The starting design is a 124-residue nanobody modelled against an ACT domain-containing protein from Streptacidiphilus. All structures and binding effects here are computed, not measured, and may be mistaken.

Target: MSTVLEAPVPRPVRVATGSTLIATVVPGRGLLGRLAAVLSAHPVQALALRTPSAGPAVVEVTVADAHRARVRAKLLRMVDVLDVVDGGEPV

Starting design: EVQLVESGGGLVQPGGSLRLSCAASGFTDEPRAMSWVRQAPGKGLEWVAVIGVDSSKKDYVDSVKGRFTISRDNAKKSLYLQMNSLRAEDTAVYYCARIDTGRLFVGDHGGLVRGQGTLVTVSS

Folding the sequences together gives this model.
Amino acid sequence: MSTVLEAPVPRPVRVATGSTLIATVVPGRGLLGRLAAVLSAHPVQALALRTPSAGPAVVEVTVADAHRARVRAKLLRMVDVLDVVDGGEPV
Amino acid sequence: EVQLVESGGGLVQPGGSLRLSCAASGFTDEPRAMSWVRQAPGKGLEWVAVIGVDSSKKDYVDSVKGRFTISRDNAKKSLYLQMNSLRAEDTAVYYCARIDTGRLFVGDHGGLVRGQGTLVTVSS
């Protein structure tokens, strides 16, 4: 038995329908500027830079679903980016 | 099904060298960035090094830069950490880790997939 059961919750239309990408990055001079340039042509819904204590720095980007593949490809081309993976859905 | 197995740890004197290996199995998807993390006795996990899929992109925590070199062999599904000029503060259990989807590491169940570790002890 799960501790939480949420099956019948209606989905809001398009408010939280972005695709989240998590890019592992090497933080350094100019990262934020290059990131902004890459993302400027895309409908970014959320952007976070995180520096976890037990892992490398990551950038979390949420973009409209239609743009996910293009944004993933552009992020992978950045000198700062080691890998890009799909993020999980919001809880 | 998915396994990461670290090896190469041991007891070494300060100034010595060790080479850690990590064998990955059970992964069916494309290669991902891989990392080494460590846990010193009584302390939390510390990220040590990360390497991208094609090995051209690497980063290290400042305390090991110039002394440690991360490398990988995608054909052998193996990850390595060459540790030179070892010091007492490098004493820890070392884990290899794959950056997993959807989660940042927050504890034992974060976004990192790690093995059981290999102990490195640097002591006179």

Numbering is sequential along each chain, with no antibody scheme, and residues are the binder's unless marked as the target's.

The nanobody sits against a target strand: A33 and V53 meet target D83, R32 and T101 lie against target V85, and V50 touches target L82 and P56. K57 hydrogen-bonds to the target backbone at M78 and V81, while D59 rests on target V26. Framework residues L45 and W47 cover the target's A54–P56 loop.

The first mutation is P31->E, in CDR1. All told, this variant is predicted to bind much more strongly. P31 has no lasting contact and E31 only grazes target D83, so the benefit may come from freeing the backbone of proline's ring. Elsewhere, W47 and G102 gain backbone hydrogen bonds to target S53 and D86 respectively, and L104 reaches target T20. This becomes the incumbent, the best design so far and the base for further mutations.

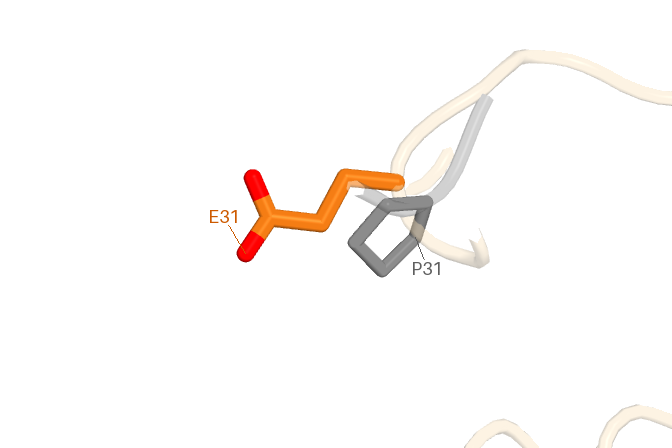
P31->E, with the old side chain gray and the new one orange; target residues, blue in close-ups, are too distant to appear. The close-ups each come from a single predicted structure, whose polar contacts are dashed; the discussion ignores those that don't recur across predictions.

For the S55->P variant, in CDR2, predicted binding weakens. Neither residue keeps contact with the target, yet G102 loses its bond and L104 leaves target T20 and G88. Proline may act indirectly by constraining CDR2.

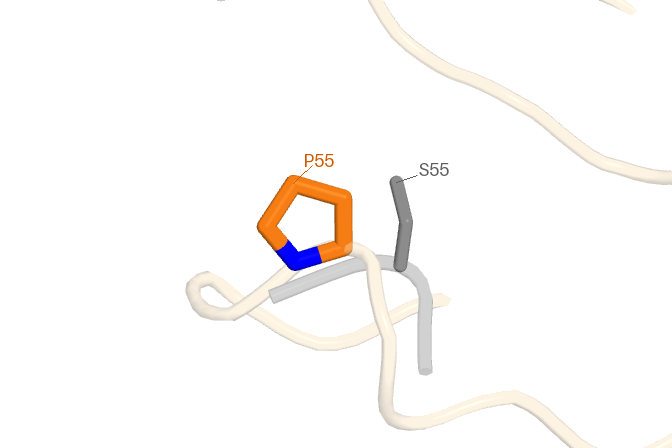
S55->P, with no target residue near enough to draw.

The next variant combines E31->L with D59->G and is modelled as a far weaker binder. Position 31 loses its light touch on target D83, and glycine keeps little of D59's packing against target V26. Either mutation, or both, could be responsible.

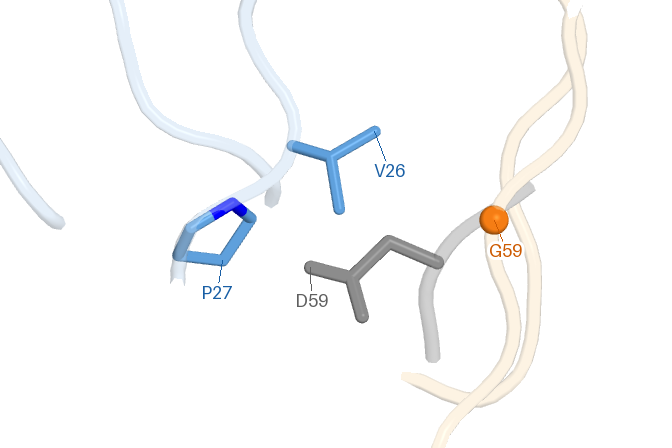
D59->G beside target V26 and P27.

With I51->L, in CDR2, expect much looser binding than the incumbent's. Isoleucine skims target L82, while leucine makes no stable contact. The binder shifts and loses framework contacts with target S53 and A54, suggesting that isoleucine's shape helps position CDR2.

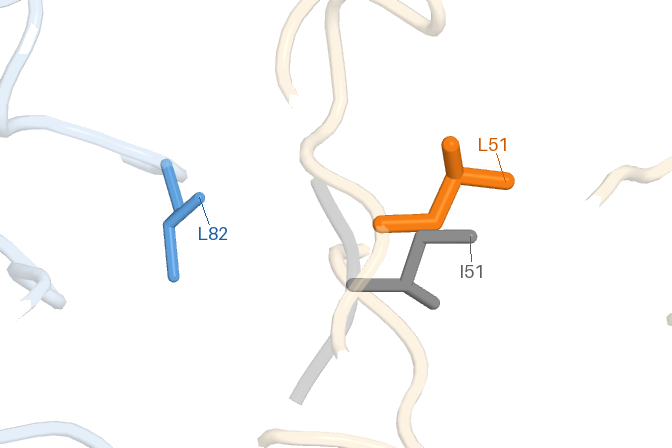
I51->L beside target L82.

Carrying D108->E in CDR3, the binder forms a weaker predicted interaction. Aspartate hydrogen-bonds to target S53 and pairs backbones with target A54, whereas glutamate merely brushes target P52. The charge is unchanged, so the extra length probably spoils the fit.

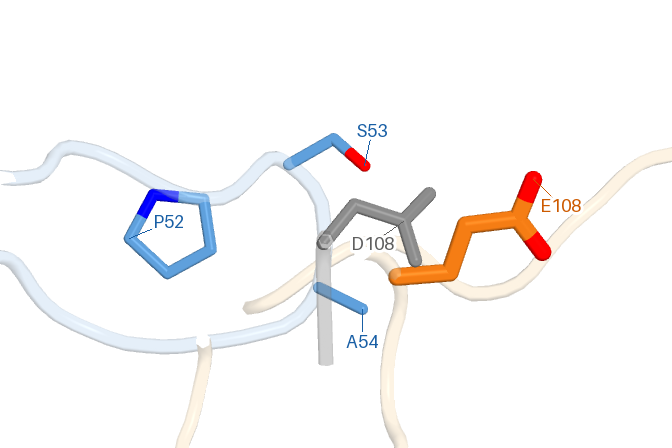
D108->E with target P52, S53 and A54.

Overall, the G52->A variant is computed to bind far more weakly. This CDR2 glycine just reaches target L82, and with alanine there is no reliable pose. Even a methyl group may be too much here.

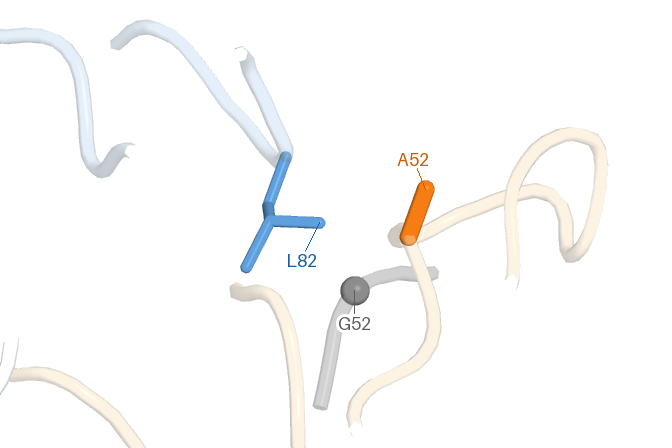
G52->A next to target L82.

For G52->L, predicted binding strength also drops sharply. Again the binder cannot be placed with confidence. Leucine might seem a natural partner for target L82, but both substitutions suggest a need for glycine's small size or unusual backbone angles.

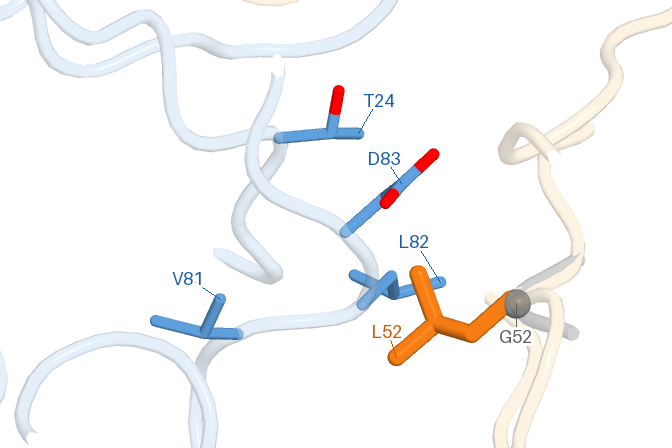
G52->L laid onto the incumbent's pose, with target T24, V81, L82 and D83.

Built from the same incumbent, the G102->K variant is predicted to be much the weaker binder. Glycine's backbone bond to target D86 disappears, and lysine finds no lasting partner. Nearby L104 moves from target T20 and G88 to target I22, hinting that CDR3 rearranges.

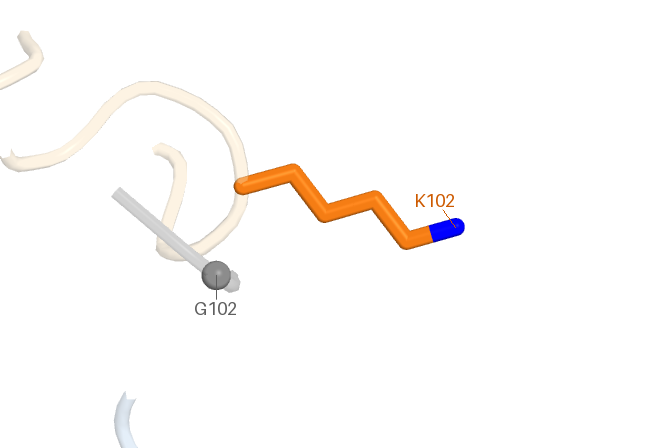
G102->K, with the old binder laid onto the new pose and no target residue in range.

L104->Y, also in CDR3, is probably looser than the incumbent, going by the prediction. Leucine nestles against target T20, G87 and G88, while tyrosine only grazes target E60. The pose moves and both G102 and F105 lose hydrogen bonds, so the bigger ring seems hard to accommodate.

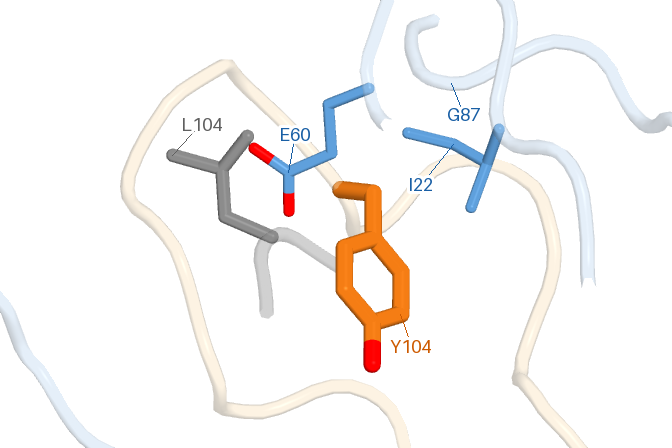
L104->Y with target I22, E60 and G87, the old binder laid onto the new pose.

Carrying G102->S, the binder has a far weaker modelled hold on the target. As with lysine, the bond to target D86 goes and the new residue makes no steady contact. The pose also shifts. Serine is small, which points to glycine's backbone freedom as the likely requirement.

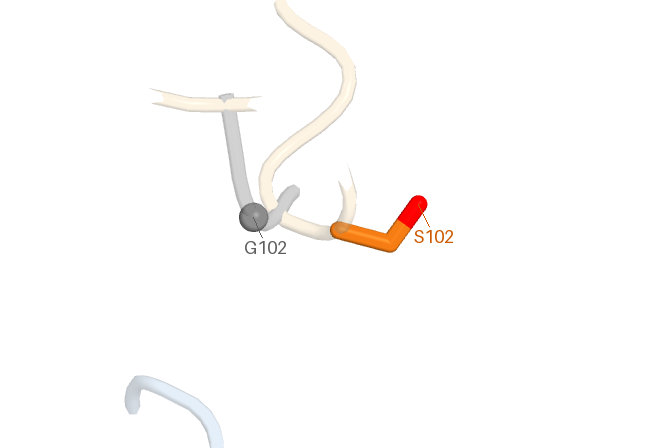
G102->S, with the old binder laid onto the new pose and no target residue nearby.

Taken together, R32->Y and V50->N are predicted to weaken binding greatly. In the incumbent, R32 forms a salt bridge with target D83, despite sitting near the like-charged target R72, and V50 lies against target P56 and L82. The variant has no dependable pose. Losing the salt bridge or putting a polar amide on a hydrophobic patch could each explain that.

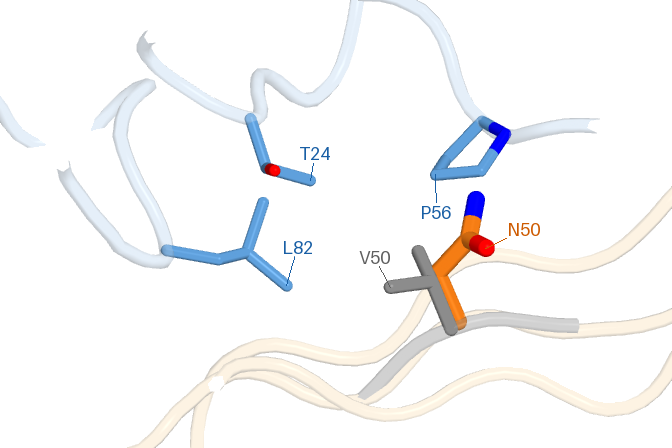
V50->N laid onto the incumbent's pose, with target T24, P56 and L82.

For S35->K with D108->E, computed binding falls steeply. S35, in CDR1, lightly touches target P56 and D108 bonds to the same loop, but the variant yields no trustworthy placement. D108->E costs less alone, so the long, charged lysine probably adds to the damage.

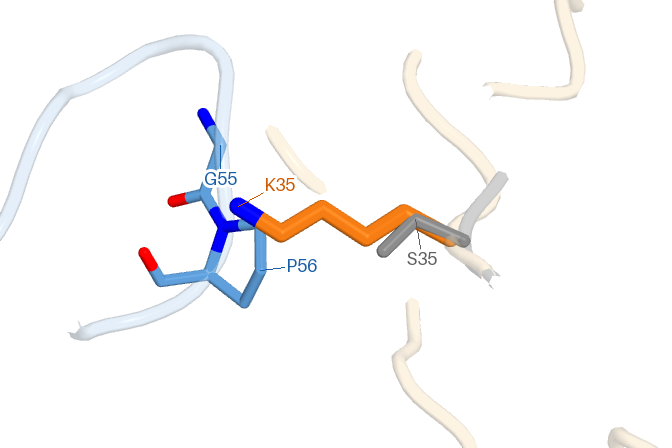
S35->K laid onto the incumbent's pose, near target G55 and P56.

The S35->M variant is modelled as a much weaker binder. Methionine presses on target P56 where serine only skims it, but the binder moves and W47 loses its contacts with target P56 and S53. A long side chain here may crowd out the tryptophan.

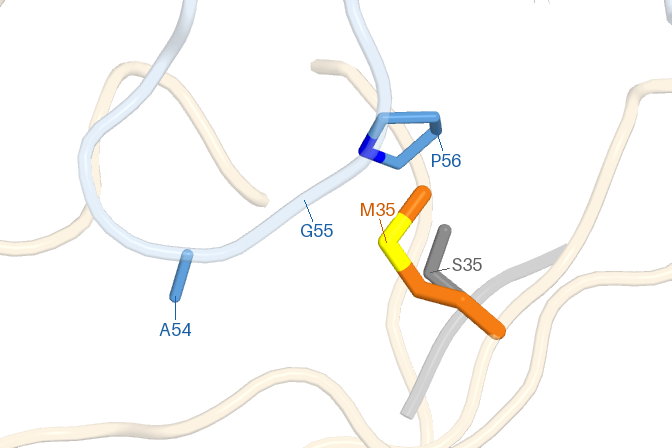
S35->M with target A54, G55 and P56.

With D59->T, expect far looser binding. Both side chains rest on target V26, so that contact does not explain the result. The wider pose changes, and the backbone bonds made by W47 and G102 are lost.

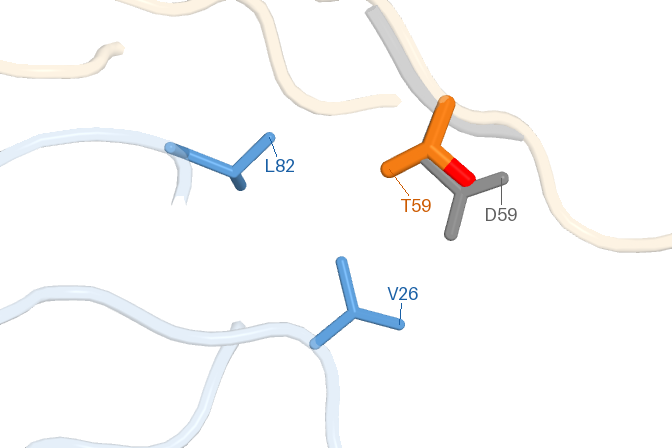
D59->T with target V26 and L82, the old binder laid onto the new pose.

Carrying G107->F in CDR3, the binder makes a weaker predicted interaction than the incumbent. Glycine brushes target P52, but the phenyl ring finds nothing to settle on. The binder shifts, perhaps to make room for bulk that adds no packing.

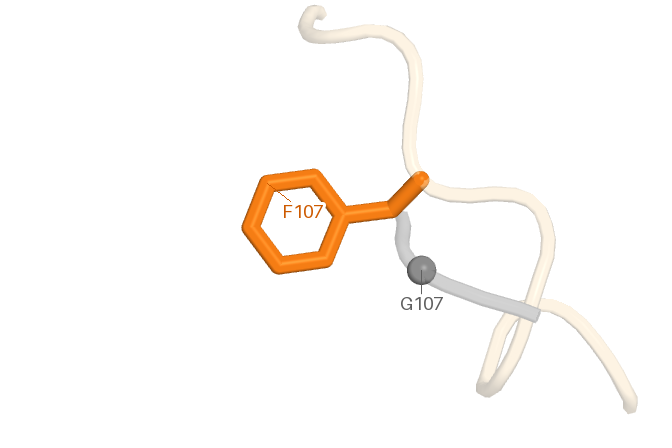
G107->F, with no target residue close enough to show.

All told, the variant pairing I99->L with G110->L in CDR3 is predicted to bind more strongly. Position 99 trades target V85 for target V58. Position 110 goes from grazing target P52 to lying against both target P52 and P56, whose nonpolar rings suit leucine. The pose shifts, giving up framework contacts with target S53 and A54 while V53 gains a backbone bond to target L82. Neither mutation is tested alone, so they share the credit, and both join E31 in the new incumbent.

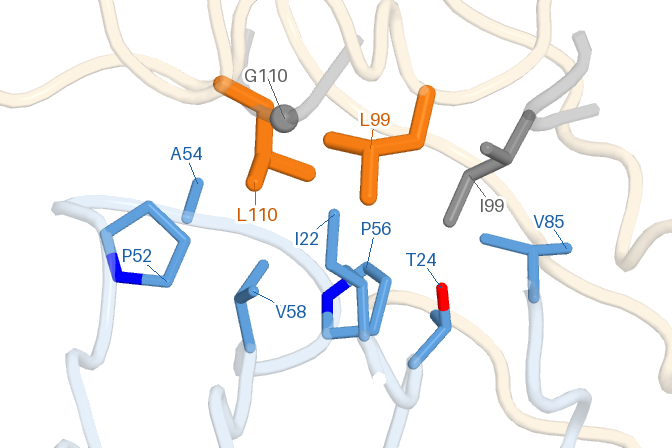
I99->L and G110->L among target I22, T24, P52, A54, P56, V58 and V85.

For the D29->F variant, in CDR1, predicted binding strength grows. Neither residue holds a contact with the target, and the one gain is distant, between L104 and target V58. The contacts leave the cause unclear, but the mutation is kept.

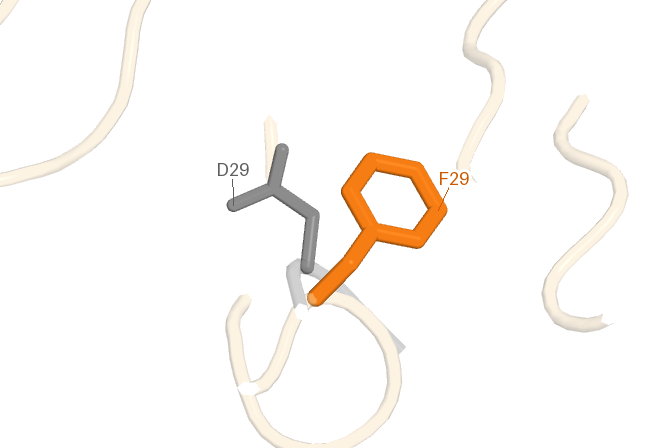
D29->F, with no target residue within drawing distance.

The best design overall carries D29->F, P31->E, I99->L and G110->L. It is predicted to bind far more strongly than the start, with a confidently modelled interface.

Final design: EVQLVESGGGLVQPGGSLRLSCAASGFTFEERAMSWVRQAPGKGLEWVAVIGVDSSKKDYVDSVKGRFTISRDNAKKSLYLQMNSLRAEDTAVYYCARLDTGRLFVGDHLGLVRGQGTLVTVSS

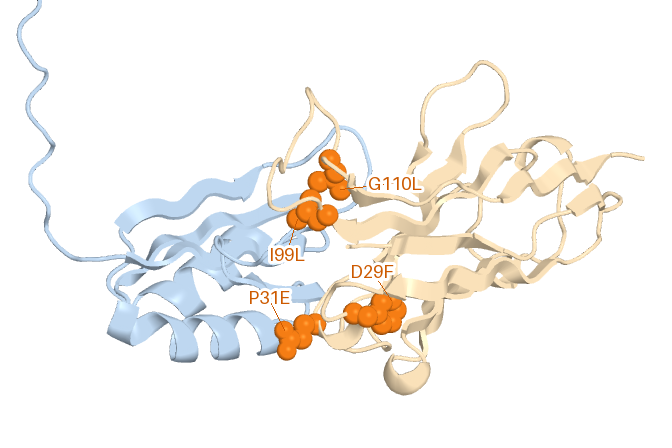
The final complex, with the target pale blue, the binder pale orange and side chains that differ from the start as orange spheres.

The predictions favor a binder that holds both the target's L82–V85 strand and its P52–P56 loop. At the strand, they favor a positive R32 for target D83, with compact A33 and V53 supplying backbone hydrogen bonds and K57 bonding to the target backbone nearby. Nonpolar W47, V50 and L110 gather around target P56, while L99, L104 and F105 cover target V58. Polar D108 and H109 bond to target S53, with aspartate preferred over glutamate at 108. Beyond the main contacts, the models prefer E31 and F29.

They disfavor replacing G52, G102 or G107, at least in the background tested, although glycine is not untouchable, as L110 shows. They also disfavor long side chains at 35, proline at 55, tyrosine at 104, and even modest swaps at I51 and D59. Added bulk appears most useful where it reaches a nonpolar patch and still lets the loops fit the target.